Side-chain swaps in a nanobody against a LytTR-type domain

A tyrosine on a strand of the target offered a binder both a backbone to pair with and a ring to lean against, with acidic and helical residues nearby. The target was the HTH LytTR-type domain-containing protein from [Eubacterium] infirmum, and the binder was a nanobody. All structures and effects on binding described here were computed by a prediction model, not measured in a laboratory.

Target sequence: MEDRYIVYKTNKVVRRVGLDEILYIESVGRRIRLETECSSLFYYDKLSELAASFDESFCRAMSSCYVNLSKVRLMSGGIVNFSCGKALVLCRDSFLKVKKEFYQYLIK

Starting nanobody: QVQLQESGGGLVMTGGSLRLSCAVSGRTSSTHPRAWFRQAPGKEREFVSGMRWNGGSTYSADSVKDRFTISRDKTKNTVYLQMNSLKPEDTAVYYCAAPGPRVYSRGTKPRSYAYWGQGTQVTVSS

Numbering is sequential along each chain, with no antibody scheme applied. The nanobody met the target through its third binding loop, CDR3, where its Tyr104 lay against the strand tyrosine, Tyr5. Each trial made a swap in the parent, meaning the best nanobody so far.

Trial 1 made Gly100Pro in CDR3, where the glycine only grazed the target's helical Ser53. Predicted affinity was much lower, and the variant could not be placed reliably on the target. Proline probably restricted a backbone that needed glycine's freedom.

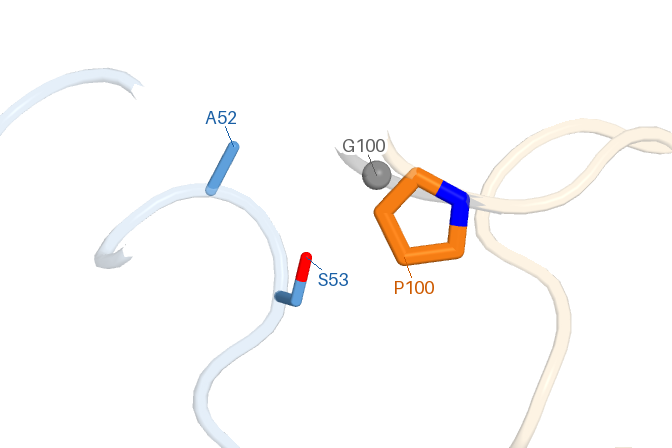
Gly100Pro is shown near target Ala52 and Ser53, with the old residue gray, the new one orange and target residues blue. These views use one predicted model apiece and draw its polar contacts as dashes; a bond that most other predictions lack is treated as absent in the text.

Trial 2, Ser105Glu, replaced a serine resting against the target's loop residues Asp3 and Arg4. The swap was expected to reduce affinity sharply. No dependable complex emerged, perhaps because glutamate was too large for the space.

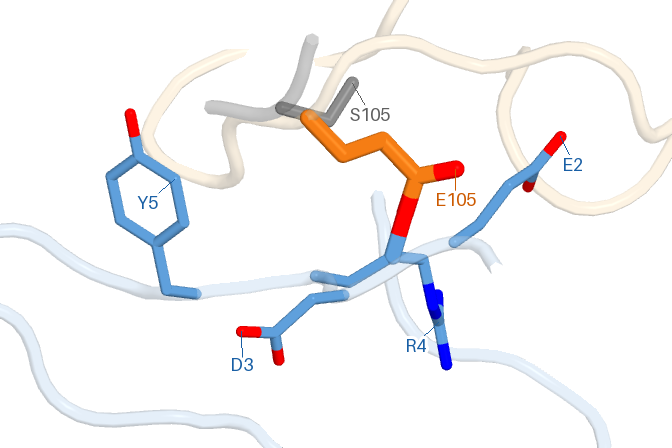
Ser105Glu is shown with target Glu2, Asp3, Arg4 and Tyr5.

Trial 3 tried Ser105Asn at the same spot beside target Asp3 and Arg4. This variant was expected to be a much weaker binder, and its placement was uncertain. Since asparagine is neutral, size seemed a likelier problem than charge alone.

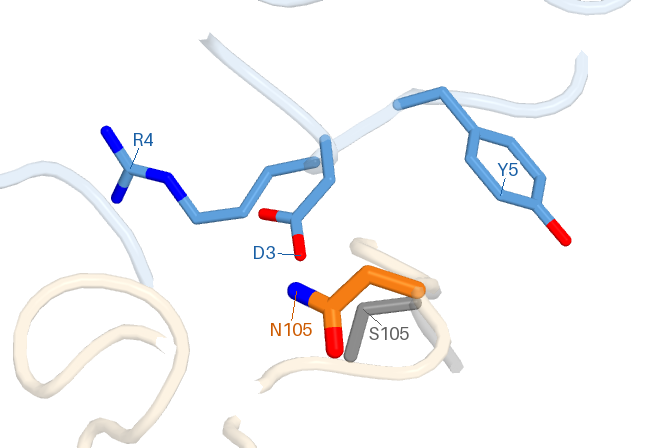
Ser105Asn is shown with target Asp3, Arg4 and Tyr5.

Trial 4, Tyr104Val, changed the residue that hydrogen-bonded to target Tyr5, backbone to backbone, and pressed against Tyr5 and Val7. Predicted affinity was lower. The model found no convincing arrangement, possibly because valine covered too little of the strand.

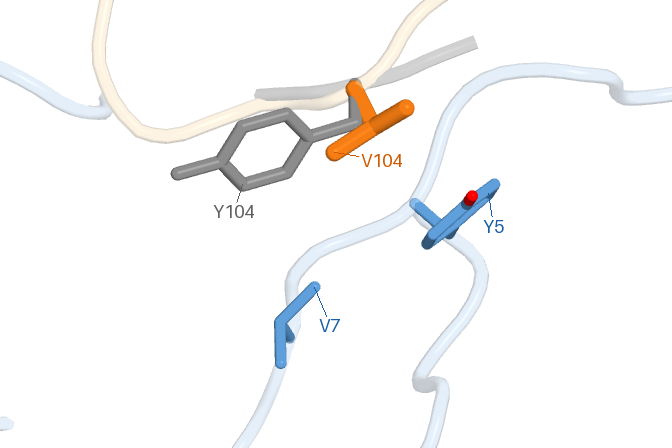
Tyr104Val is shown with target Tyr5 and Val7.

Trial 5 made Pro101Val, where the proline leaned on Glu49 in the target's helix. A large loss of affinity was predicted, with no trustworthy binding geometry. The rigid proline may have helped hold CDR3 in shape.

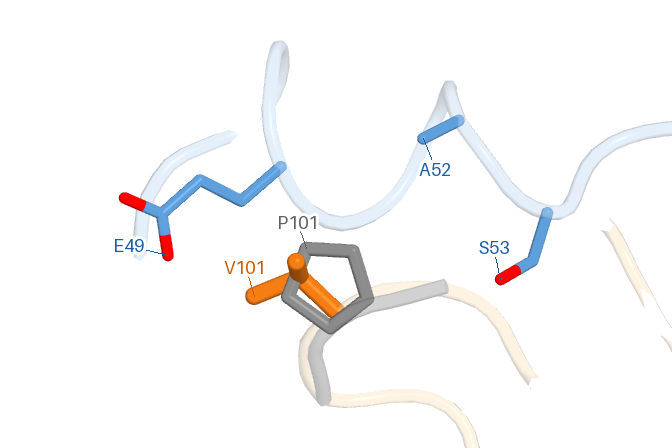
Pro101Val is shown with target Glu49, Ala52 and Ser53.

In trial 6, Val103Ala shortened a side chain nestled against target Leu50 and Ser53. It was expected to reduce affinity greatly, and the complex was poorly defined. Alanine probably left a hydrophobic space unfilled.

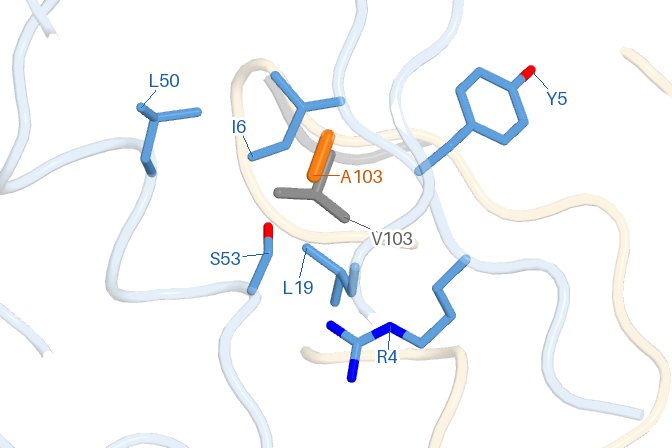
Val103Ala is shown with target residues including Ile6, Leu19, Leu50 and Ser53.

Trial 7, Thr31Ile, altered a residue in the first binding loop, CDR1, that had no consistent contact with the target. Predicted affinity was higher, and the variant became the parent. Isoleucine made no consistent contact either, so the contacts did not explain the gain.

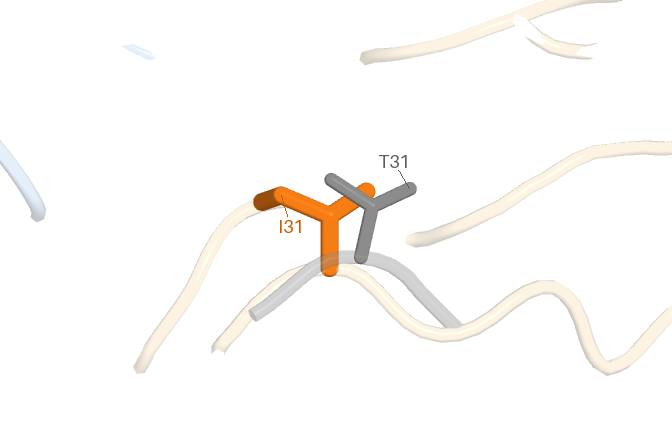
Thr31Ile is shown with no target residue close enough to draw.

Trial 8 made Tyr104Lys, exchanging the ring on target Tyr5 and Val7 for a flexible, charged chain. Against the new parent, predicted affinity was much lower. No reliable complex was modelled, and a charge likely suited this largely nonpolar patch poorly.

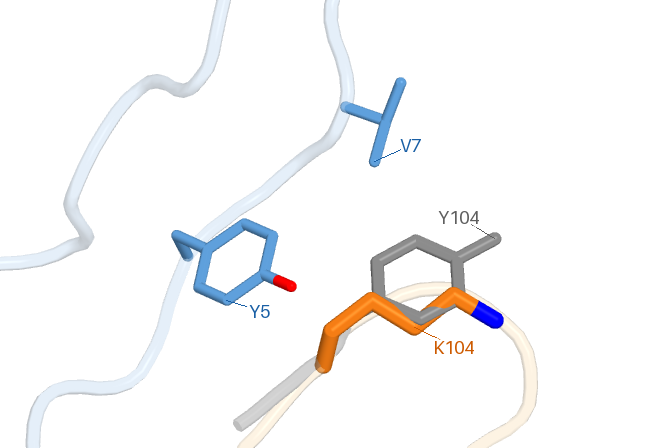
Tyr104Lys is shown with target Tyr5 and Val7.

Trial 9, Val103Met, lengthened the side chain facing target Leu50 and Ser53. The result was expected to be a weaker binder. Methionine kept Ser53 and reached target Arg4, Ile6, Leu19 and Phe54, while backbone hydrogen bonds appeared elsewhere. Together with the alanine result, this suggested that valine's compact fit mattered more than wider contact.

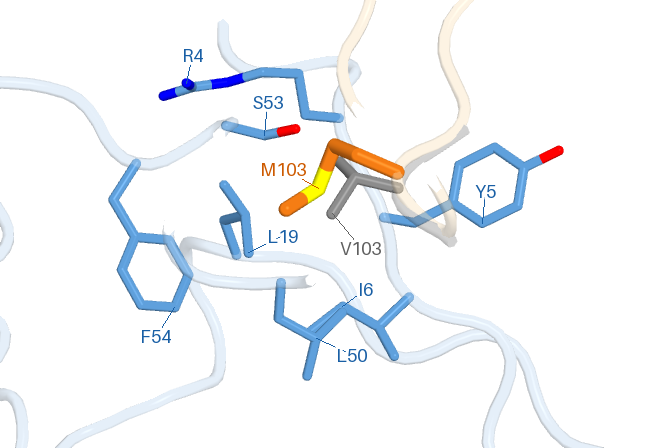
Val103Met is shown with target residues including Arg4, Ile6, Leu19, Ser53 and Phe54.

In trial 10, Tyr104His put a smaller, more polar ring where tyrosine met target Tyr5 and Val7. Predicted affinity fell steeply. Histidine kept both the backbone bond and the packing partners, so the loss may have reflected its poorer hydrophobic surface.

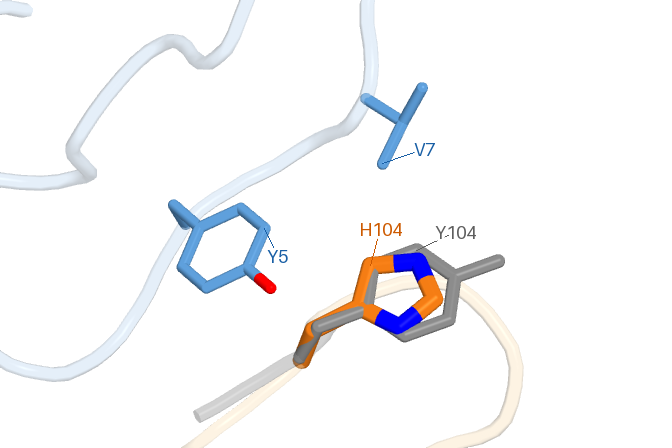
Tyr104His is shown with target Tyr5 and Val7.

Trial 11, Tyr104Trp, offered a larger ring to the same target residues, Tyr5 and Val7. It was expected to reduce affinity. Tryptophan preserved the strand contacts, but the binder's Ser105 lost its packing against target Asp3, and Arg102 and Val103 gained neighbours. The extra bulk may have shifted the loop.

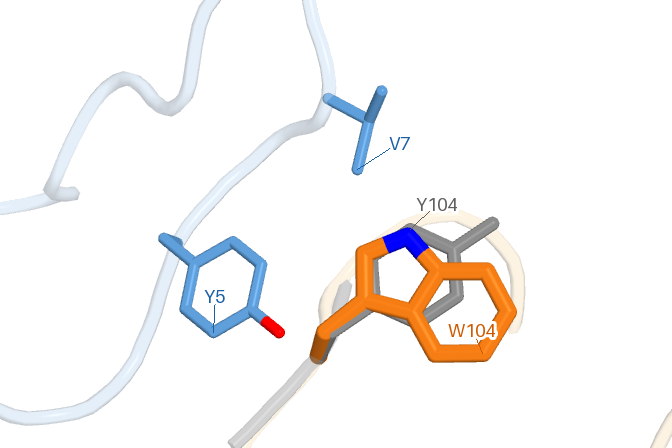
Tyr104Trp is shown with target Tyr5 and Val7.

Trial 12, Arg102Ile, replaced an arginine that formed salt bridges with target Asp45 and Glu49. A far weaker binder was predicted, and its position on the target was uncertain. The likely cause was that isoleucine could not pair with those acids.

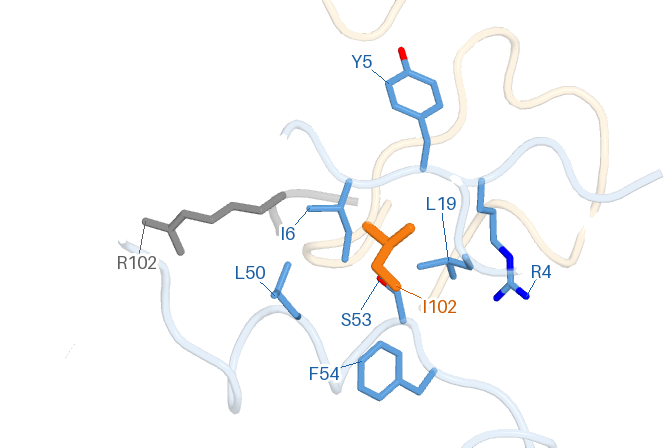
Arg102Ile is overlaid on the parent's pose, with target residues including Arg4, Tyr5, Leu50 and Ser53.

Trial 13 made Ser112Asp, at a CDR3 serine that in this parent only brushed target Asp3 and Arg4. The swap was expected to enhance affinity and was carried forward alongside Thr31Ile. The new aspartate sat near the like-charged Asp3, normally an unfavorable arrangement, so the contacts left this result unexplained.

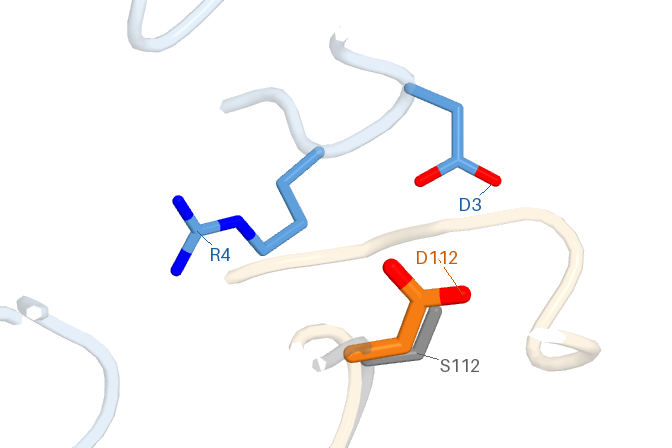
Ser112Asp is shown with target Asp3 and Arg4.

Trial 14, Lys109Arg, changed a CDR3 lysine hydrogen-bonded to the backbone of target Met1. Predicted affinity was lower. Arginine kept that bond and added a salt bridge to target Asp3, but it also approached target Arg4, where repulsion may have outweighed the benefit.

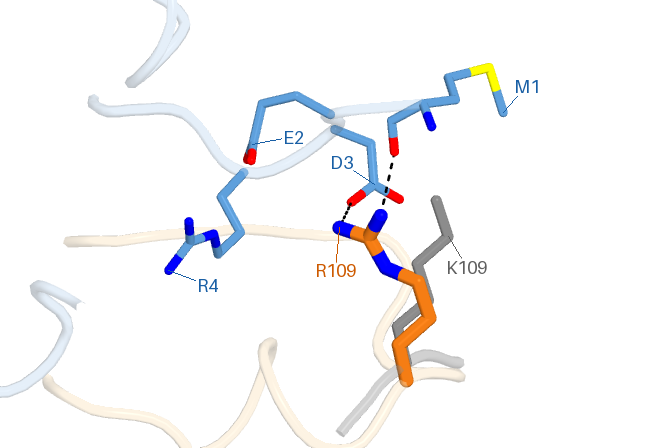
Lys109Arg is shown with target Met1, Glu2, Asp3 and Arg4.

In trial 15, Asp112Gln replaced the acid near target Asp3 with a longer, neutral amide. This was expected to reduce affinity substantially. Glutamine hydrogen-bonded to Asp3 and lay against target Arg4, while the binder's Arg106 gained a salt bridge to Asp3 and its Ser105 lost packing there. These mostly attractive contacts did not account for the drop, though the position may favor a short side chain.

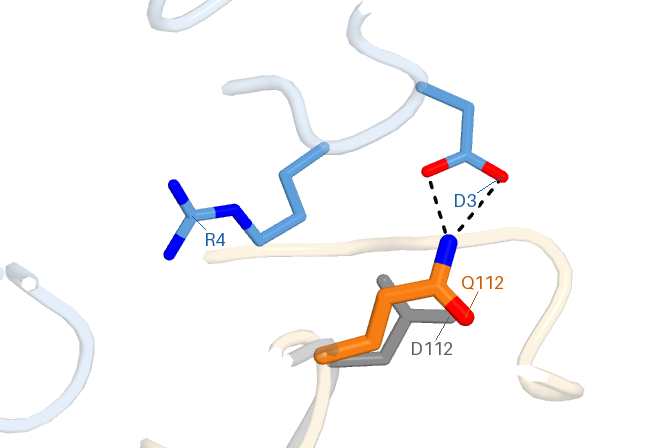
Asp112Gln is shown with target Asp3 and Arg4.

Trial 16, Ser105Met, put a long nonpolar chain where serine touched target Asp3 and Arg4. Predicted affinity was far lower, although methionine touched the same residues. Acidic, neutral polar and nonpolar replacements had all fared badly, which pointed to their shared extra size.

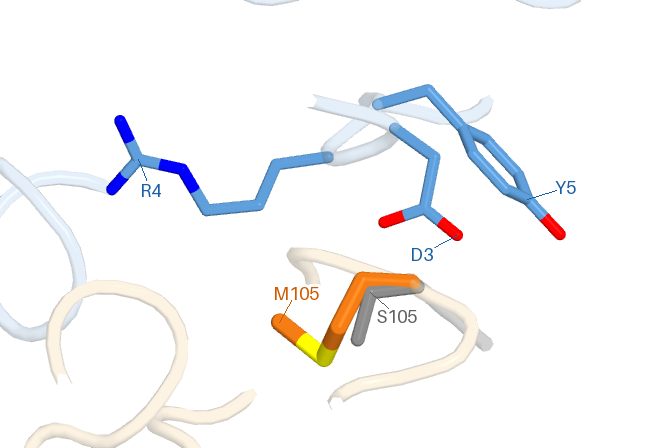
Ser105Met is shown with target Asp3, Arg4 and Tyr5.

Trial 17, Tyr104Phe, removed the hydroxyl from the ring lying on target Tyr5 and Val7. The variant was expected to be a weaker binder. The strand contacts persisted, while the binder's Val103 traded target Leu50 for Arg4. The hydroxyl seemed to contribute, although no partner for it was evident.

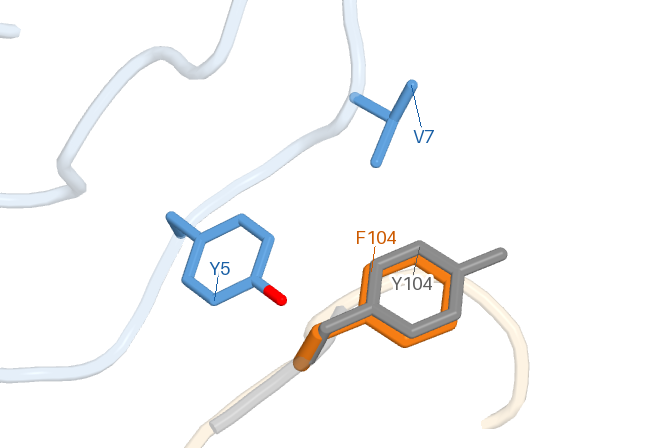
Tyr104Phe is shown with target Tyr5 and Val7.

Trial 18, Lys109Ile, put a branched, uncharged residue in place of the lysine bonded to target Met1. Predicted affinity was higher, and the swap was kept. Isoleucine lost that bond and only skimmed target Asp3. Elsewhere, the binder's Tyr115 settled against target Ala52, Arg102 added packing with Asp45, and Val103 traded Leu50 for Arg4. Given the arginine result, shedding positive charge near target Arg4 may have helped.

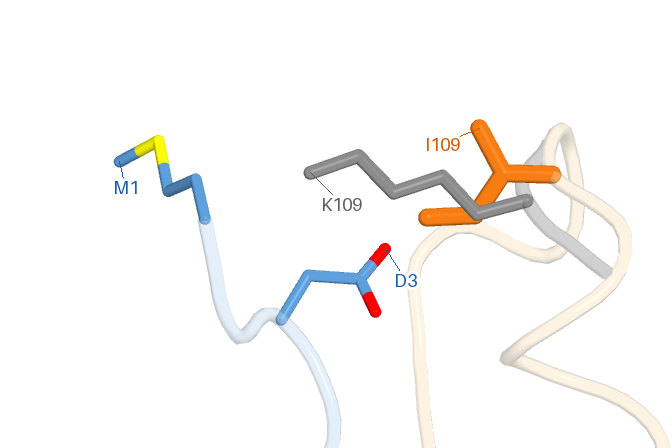
Lys109Ile is shown with target Met1 and Asp3.

The best design overall carried Thr31Ile/Lys109Ile/Ser112Asp. It was expected to be a much stronger binder than the starting nanobody, and its interface was modelled with confidence.

Final nanobody: QVQLQESGGGLVMTGGSLRLSCAVSGRTSSIHPRAWFRQAPGKEREFVSGMRWNGGSTYSADSVKDRFTISRDKTKNTVYLQMNSLKPEDTAVYYCAAPGPRVYSRGTIPRDYAYWGQGTQVTVSS

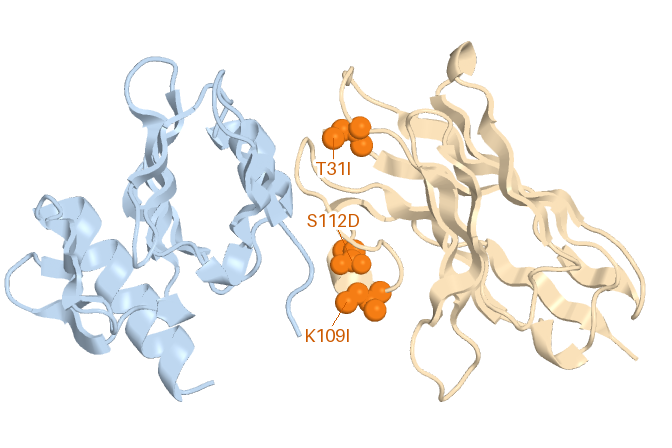
The whole final complex is shown with the target pale blue, the binder pale orange and the side chains that differ from the start as orange spheres.

Against this target, the predictions favored an interface carried by binder residues 100 to 105. Gly100 and Pro101 probably shaped the loop, Arg102 supplied a positive charge for target Asp45 and Glu49, and Val103 offered a compact hydrophobic group beside the helix. Tyr104 paired with the target strand at Tyr5 and outperformed every replacement tried, while position 105 appeared to need a side chain as small as serine. The binder's Arg111 formed salt bridges with target Glu2 and Asp55, but was never varied.

The predicted gains lay outside that core, with isoleucine at positions 31 and 109 and aspartate at 112, although contacts did not explain the preferences at 31 and 112. The predictions argued against proline at 100, valine at 101, losing the arginine at 102, resizing 103, enlarging 105, a positive charge at 109 and glutamine at 112. At 104, lysine and histidine cost more than the hydrophobic replacements. Several variants gained contacts yet lost predicted affinity, so the predictions favored preserving the core's fit over simply touching more of the target.